# Minibinder variants against DNA polymerase III PolC-type

The surface this binder covered on PolC-type DNA polymerase III from Bacillaceae was made mostly of loops and helices, with exposed hydrophobic side chains lying among positively charged ones.

Target sequence: MKNFVAFDFETANISRTSVCSIGMVFVENNKVKETVYELINPEGYFDPRNTAIHGITEEDVVNAPTFDVFYEGVKDKLDNQLMVAHFLPFDGYVLRDSLTRYGLTPVSKQLMCSCQLSKKLLPDLPSHSLKTMSRYFGIQLDQHHHALDDARACAEIFIQLTELGRIEDAKTLASVTGIRVGELTANSFRTSRVGKKSGVKRNMEVKRARM

Starting minibinder, 94 residues: MIVTENDLKFLDIMIAELKKIIKEVPPEKVSKELADKFISLHEKKAKELGVSDDMQLNVAYFLRQFAQKNGQFRMGNYLKDFGEDFAIEKLEGN

Here is the predicted structure of the unmutated complex.
């Protein structure tokens, strides 16, 4: 798993389709080869609470491309890639819903979560946030909640995690951690998750077995 | 996804409650019991306001980010675990 794209989104409001910035870090053979940063016009309102987190305003994006214009410019580089986010349950849904909003059909992509992987390999840490994992590996994180800086930290964390676990591919990932890669295709979406072991809870606890 | 007036009211309520925790409770003192009360309120208010399962998840993830930005790492972790379980149970059926 030495070839992948780390990605991070910031959103203008609570809608998953309100992307206002995108960071992508293209990694080949565990080396950063290219970075992409774009402001995105979400074609919608900016909630001050979102701006308080990431600092992006409507004025910053007035001349920025929409998500579909951006995606068309990079999609060939994303085809058949492993895509990694530090919190895939957020960024994975944002990616899917943004594609749907603009009527875009993705070519198959595998999905991974560096936060999930860090929990499996380093279970005793008090947190697996981007900030904590960056500190743990000695990775600089200059502007947390800046999409490119967050995507770069995600890429470096994932490199460190796959080296730590000696994780070469999806088979090794599954055997070492029980994690199965997620998927985004024209017809399906799933986040990365612990595999097919029965984990059905018989009591009334909130957590349920994975399907 | 369309954001409704009730979705925004829901977010306002939950941000106000999270701000109280941030102000009044040291990060290391956030217990599972406190987090469970907050999550129960989150679920109750979403139901009262007719907030969709998708939007309920989005608000939980926003609250996680807000907690983490304000140094509330335990609350952030509880909200993350809630959001993951909620997504699997409610949204990621096969």
């Amino acid at each position: 798993m030495k070839n992948f794209v780390a990605f991070d989104f910031e959103t203008a409001n609570i809608s998953r389709t309100s992307v206002c910035s995108i960071g992508m870090v293209f990694v080949e053979n565990n080396k950063v080869k290219e970075t992409v940063y774009e402001l995105i016009n979400p074609e919608g309102y900016f909630d001050p609470r979102n701006t308080a987190i990431h600092g992006i305003t409507e004025e910053d994006v007035v001349n920025a491309p929409t998500f579909d214009v951006f995606y068309e410019g990079v999609k060939d580089k994303l085809d058949n890639q492993l895509m990694v986010a530090h919190f895939l349950p957020f960024d994975g849904y944002v990616l899917r819903d943004s594609l749907t909003r603009y009527g875009l059909t993705p070519v198959s992509k595998q999905l991974m979560c560096s936060c999930q992987l860090s929990k499996k390999l380093l279970p005793d840490l008090p947190s697996h946030s981007l900030k904590t994992m960056s500190r743990y590996f000695g990775i600089q994180l200059d502007q947390h909640h800046h999409a490119l800086d967050d995507a770069r930290a995600c890429a470096e964390i994932f490199i460190q995690l796959t080296e730590l676990g000696r994780i070469e591919d999806a088979k090794t990932l599954a055997s070492v951690t029980g994690i199965r890669v997620g998927e985004l295709t024209a017809n399906s979406f799933r986040t990365s998750r612990v595999g097919k072991k029965s984990g059905v809870k018989r009591n009334m606890e909130v957590k349920r077995a994975r399907m | 996804m369309i954001v409704t007036e009730n979705d925004l009211k829901f977010l306002d309520i939950m941000i106000a409650e999270l701000k109280k925790i941030i102000k009044e409770v040291p990060p290391e003192k956030v217990s599972k019991e406190l987090a469970d009360k907050f999550i129960s309120l989150h679920e109750k208010k979403a139901k009262e306001l007719g907030v969709s399962d998708d939007m309920q998840l989005n608000v939980a993830y926003f609250l996680r980010q807000f907690a983490q930005k304000n140094g509330q790492f335990r609350m952030g972790n509880y909200l993350k675990d809630f959001g993951e379980d909620f997504a699997i149970e409610k949204l990621e059926g096969n």

Every structure and outcome here was computed, and none rests on a binding measurement. Each mutant was compared with its parent, the best design up to that point. Mutated positions always belong to the binder.

## V to F at position 3

Changing V to F at position 3 was predicted to diminish binding. This loop residue kept target I14 and reached N13, but binder K69 and N77 lost hydrogen bonds and E92 lost a salt bridge. The ring may have been too bulky for the binder to seat as before.

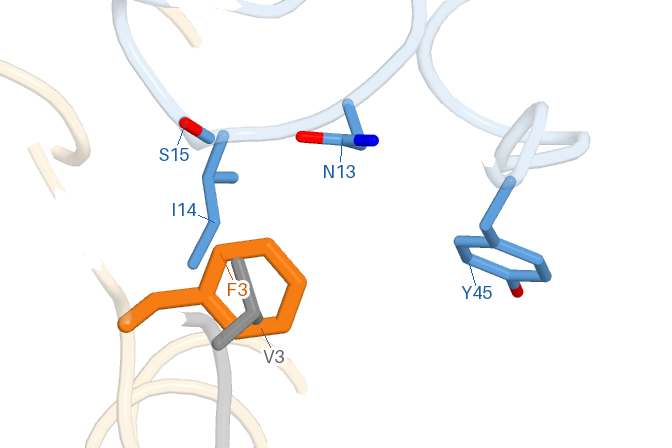
V to F at position 3, with the old side chain gray, the new one orange, and target N13, I14, S15 and Y45 blue. Each close-up shows one of several predicted models, with close polar atoms joined by dashes; the description keeps to bonds found in a majority of the models.

## D to Y at position 12 and D to Q at position 54

With D to Y at position 12 and D to Q at position 54, the mutant was far less likely to bind, by the model. The aspartates, in helices 1 and 3, had formed salt bridges with target R49 and R16, respectively. The mutant could not be placed reliably, suggesting that at least one charge pair mattered.

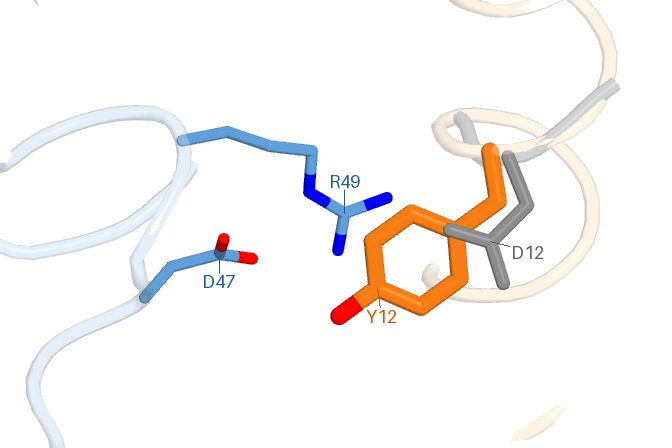
D to Y at position 12, laid onto the parent's pose, beside target D47 and R49.

## L to F at position 57

L to F at position 57 was predicted to boost binding greatly. The helix 3 leucine had only grazed target R16, whereas phenylalanine rested against target P89 and F90. Its ring probably suited their nonpolar faces. This mutant became the parent.

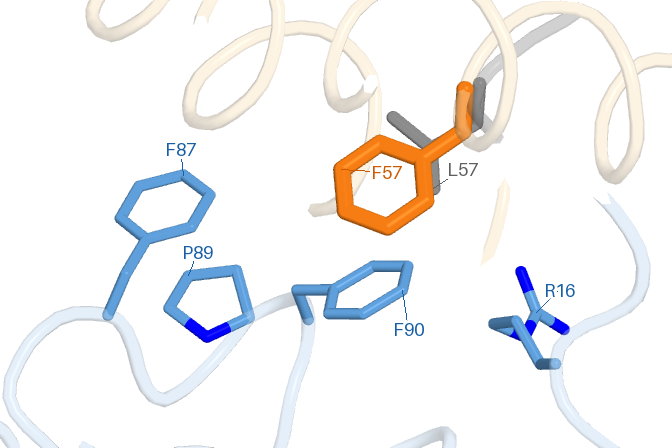
L to F at position 57, with target R16, F87, P89 and F90.

## L to I at position 8 and M to Y at position 55

Pairing L to I at position 8 with M to Y at position 55 sharply diminished predicted binding. Position 8, in helix 1, gave up faint contacts with target Y45, D47 and R49. The helix 3 tyrosine stayed on target I14, but binder V3 lost target I14 and S15. Crowding was plausible, though neither mutation was tested alone.

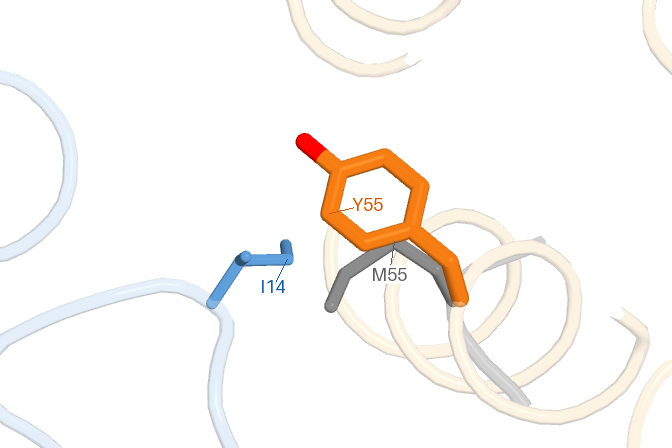
M to Y at position 55, beside target I14.

## M to Q at position 1 and Q to I at position 65

The model made binding more likely with M to Q at position 1 and Q to I at position 65. Methionine had leaned on target S15, while the new terminal residue hydrogen-bonded to target S15, D97 and the R16 backbone. Position 65, in helix 3, still met target I53, now with a matching hydrophobic side chain. Either could have helped, and both were carried forward.

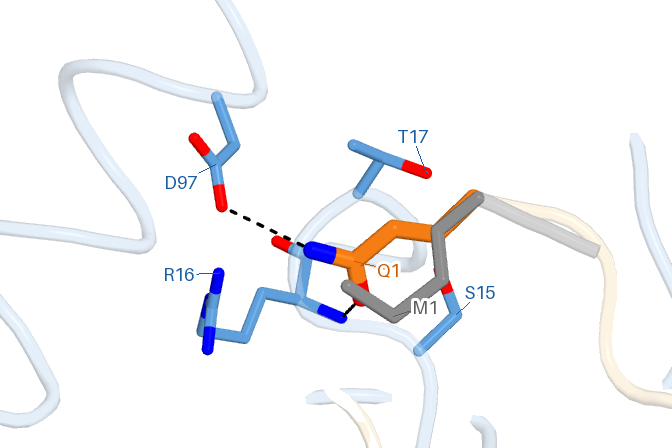
M to Q at position 1, with target S15, R16, T17 and D97.

## V to Y at position 3

V to Y at position 3 lowered the modelled likelihood of binding. Tyrosine kept target I14 but traded S15 and Y45 for N13, and binder Q1 lost target R16 and D97. Like phenylalanine, it appeared too large here.

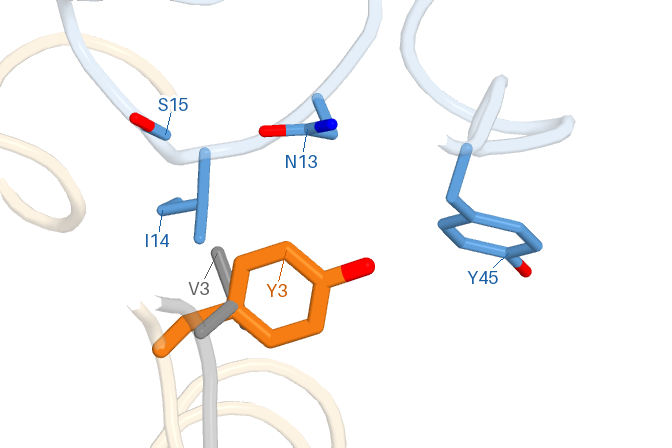
V to Y at position 3, with target N13, I14, S15 and Y45.

## F to M at position 62

F to M at position 62 left predicted binding about the same. Both side chains reached from helix 3 to target R49, N50 and I53, so a flexible hydrophobic chain apparently could replace the ring. The parent kept phenylalanine.

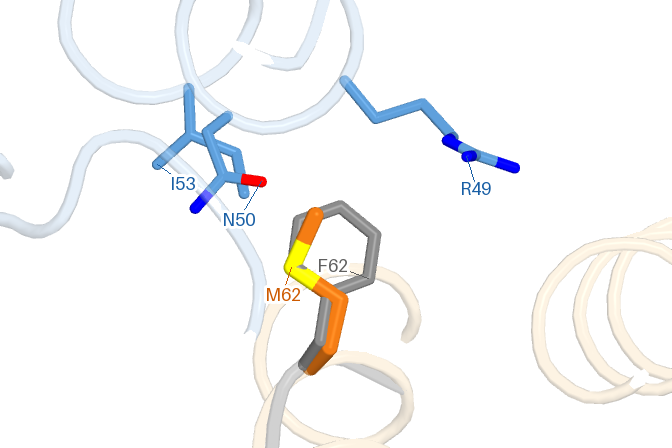
F to M at position 62, with target R49, N50 and I53.

## G to A at position 83

G to A at position 83 was predicted to boost binding. Glycine had made no lasting contact, while alanine's methyl group met target F87. Alanine also favors helical structure and may have steadied helix 4. The mutation was retained.

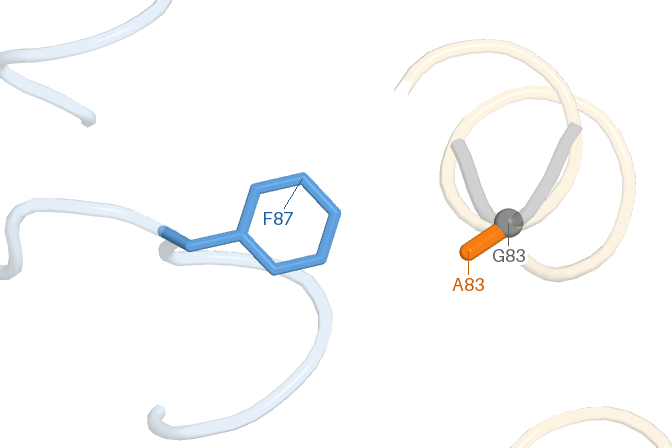
G to A at position 83, beside target F87.

## F to E at position 57

After F to E at position 57, binding was far less likely, by the model. Glutamate formed a salt bridge with target R16 but abandoned P89 and F90, and the binder shifted. The charge pair apparently could not make up for uncovering that hydrophobic patch.

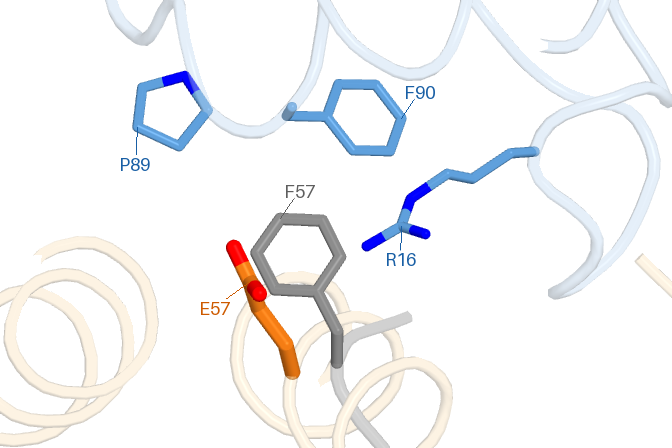
F to E at position 57, with target R16, P89 and F90.

## K to S at position 80 and F to H at position 86

Together, K to S at position 80 and F to H at position 86 boosted predicted binding. The helix 4 lysine had touched target F87 and C115 but sat near the like charge of target K119. Serine only brushed F87, and position 86 had no stable contact before or after. Relief of repulsion was a plausible, unisolated cause. Both mutations entered the parent.

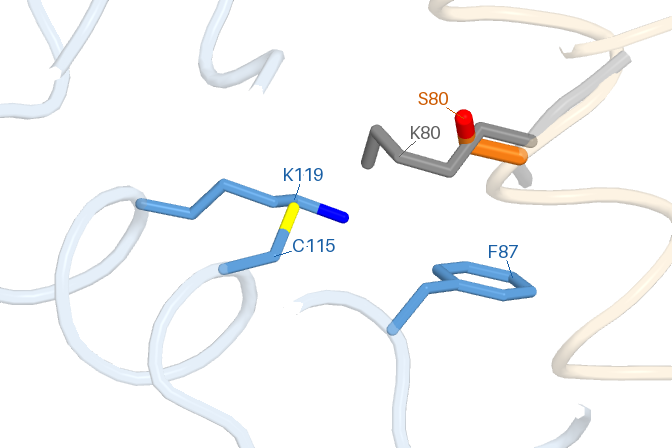
K to S at position 80, with target F87, C115 and K119.

## D to P at position 7 and K to L at position 69

D to P at position 7 with K to L at position 69 was predicted to diminish binding. Position 7 lost a glancing contact with target I14, and position 69, in helix 3, moved from target I53 to H145. Binder Q1 and V3 both lost contacts with target S15. Proline may have distorted helix 1, but the leucine could also have been responsible.

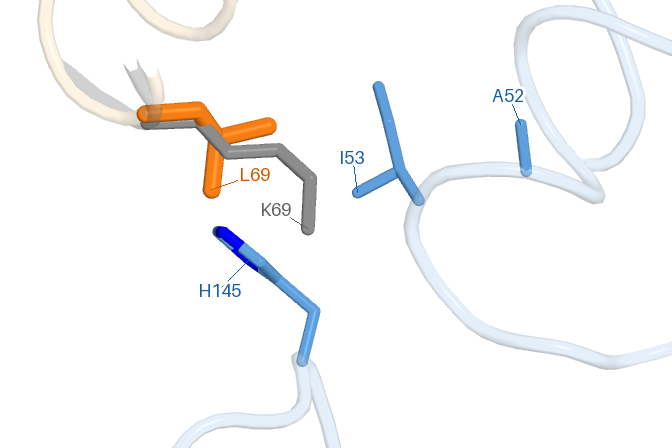
K to L at position 69, with target A52, I53 and H145.

## E to V at position 84 and I to D at position 88

The mutant with E to V at position 84 and I to D at position 88 was about as likely to bind, by the model. In helix 4, valine kept target P89 and gained F87 but lost the hydrogen bond to Q116. Aspartate gave up isoleucine's contacts with target T191 and R193. Gains and losses may have cancelled, and neither mutation was kept.

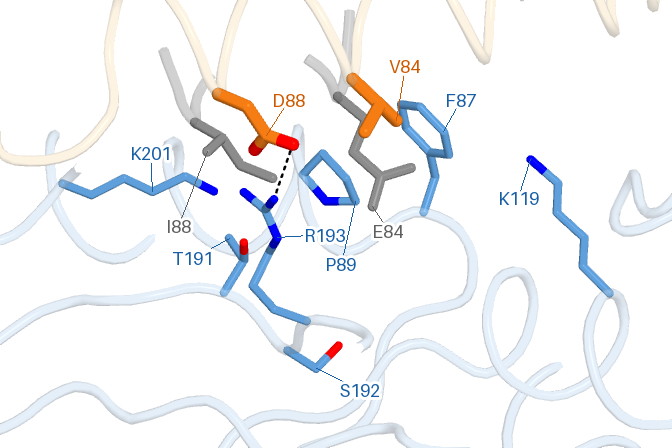
E to V at position 84 and I to D at position 88, with target residues including F87, P89, T191 and R193.

## R to I at position 64

R to I at position 64 made little difference to predicted binding and was not adopted. Both helix 3 residues lay against target F87, suggesting that this contact did not need a charge.

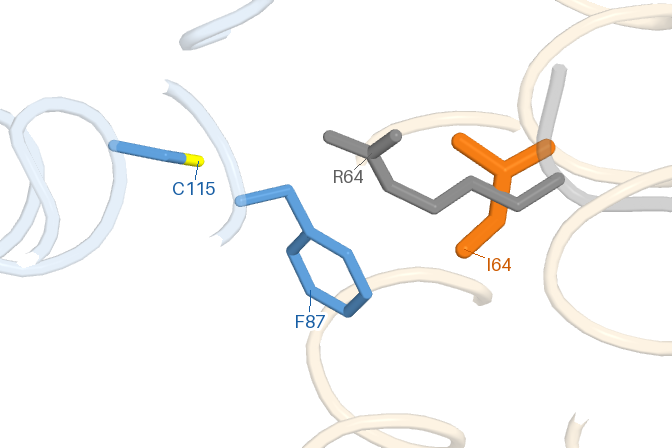
R to I at position 64, with target F87 and C115.

## V to I at position 3 and N to G at position 58

Predicted binding held roughly level with V to I at position 3 and N to G at position 58. Isoleucine kept target I14 and S15 and added N13. Glycine, in helix 3, lost asparagine's hydrogen bonds to target R16 and the I14 backbone. The contacts did not clearly explain why that loss was tolerated, and the parent stood.

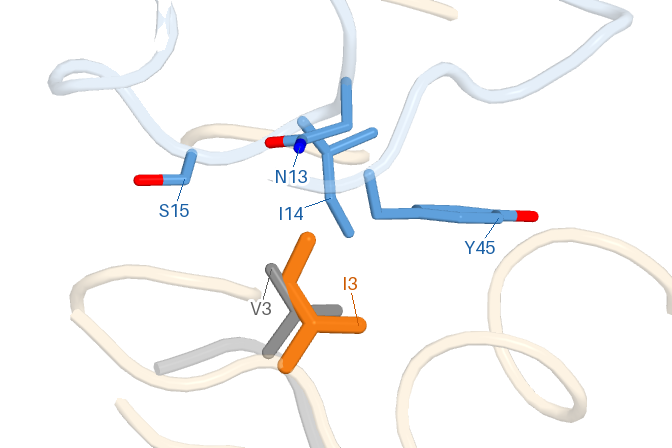
V to I at position 3, with target N13, I14, S15 and Y45.

## N to D at position 77

N to D at position 77 was essentially neutral for modelled binding and was left out. This helix 4 residue stayed against target S127 and exchanged a hydrogen bond to the target's P126 backbone for bonds to H128, apparently an even trade.

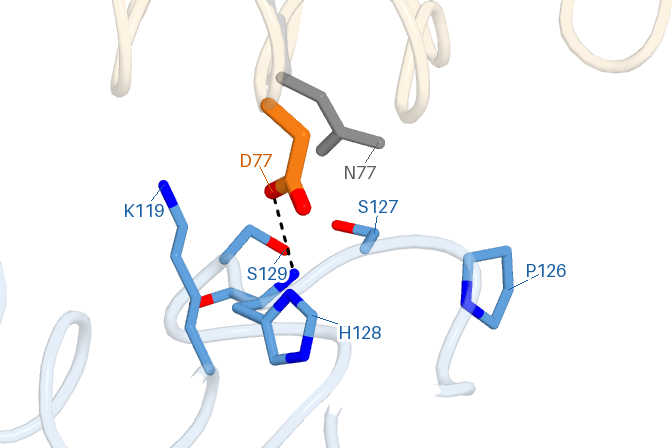
N to D at position 77, with target K119, P126, S127, H128 and S129.

## V to I at position 59

V to I at position 59 scarcely changed predicted binding. The longer helix 3 side chain made fuller contact with target I14, but binder N58 stopped nestling against that residue, perhaps offsetting the gain. Valine remained.

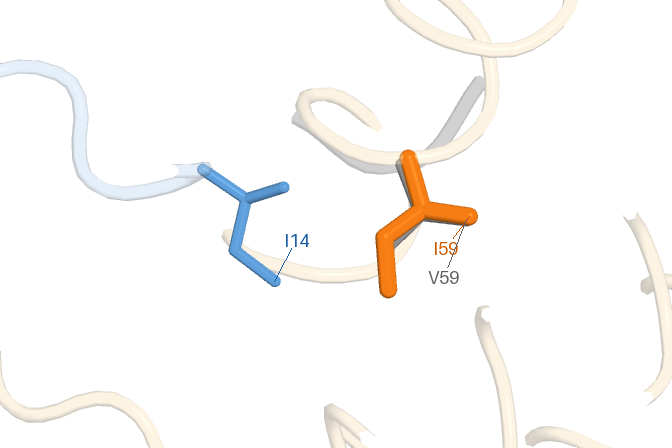
V to I at position 59, beside target I14.

## R to V at position 64 and Q to N at position 68

R to V at position 64 plus Q to N at position 68 left the computed likelihood of binding much the same. The shorter helix 3 side chains withdrew from target F87 and, largely, S129, respectively. Binder F57 picked up target F87, possibly compensating. Neither mutation was carried forward.

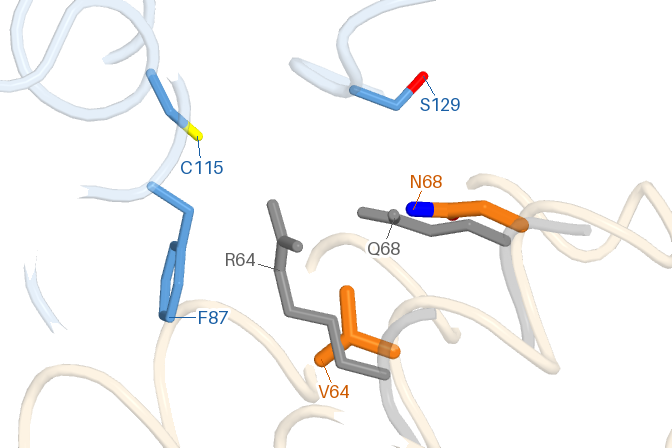
R to V at position 64 and Q to N at position 68, with target F87, C115 and S129.

## F to H at position 62 and S to I at position 80

Combining F to H at position 62 with S to I at position 80 was predicted to diminish binding. Histidine left target R49, N50 and I53 for I14, while isoleucine met target F87 more fully than serine had. Losing the patch that methionine had preserved seemed the likelier cause, though the mutations were not separated.

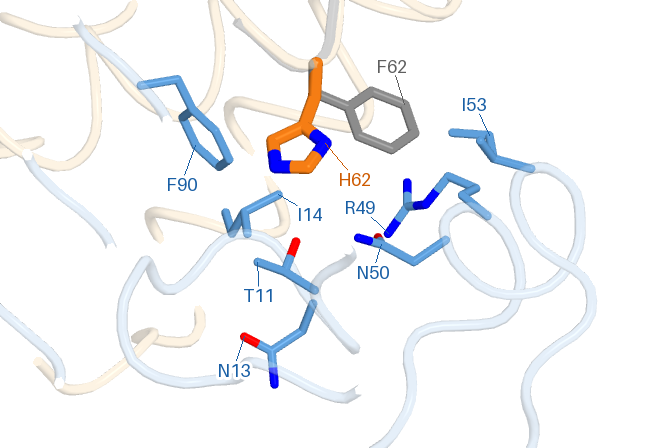
F to H at position 62, with target residues including I14, R49, N50 and I53.

## The best design and what the target wants

The best design carried Q1, F57, I65, S80, A83 and H86. By the model, it was far more likely to bind than the start, and its interface was predicted with confidence.

Final sequence: QIVTENDLKFLDIMIAELKKIIKEVPPEKVSKELADKFISLHEKKAKELGVSDDMQFNVAYFLRIFAQKNGQFRMGNYLSDFAEDHAIEKLEGN

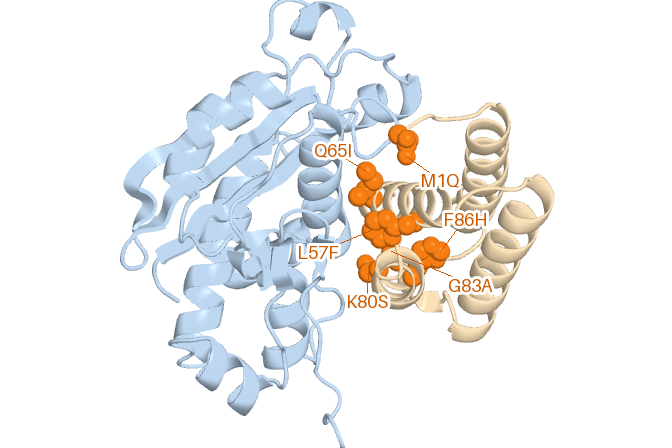
The whole final complex, with the target pale blue, the binder pale orange, and side chains that differ from the start as orange spheres.

The predictions favored a hydrophobic center on helix 3, above all phenylalanine at position 57 against target P89 and F90. Binder Y61 lay on target F87 and F90, while phenylalanine or methionine at position 62 joined binder I65 on target I53. On helix 4, they favored alanine over glycine at position 83 and, less certainly, a small neutral residue at position 80. At the edges, they favored valine or perhaps isoleucine at position 3, and keeping the aspartates at positions 12 and 54 opposite target R49 and R16. Positions 59, 64 and 77 tolerated the substitutions tried.

The predictions argued against aromatic rings at position 3, glutamate at position 57, and removing both of those aspartates. Tyrosine at position 55, proline at position 7 and histidine at position 62 also warranted caution, although each was seen only alongside another mutation.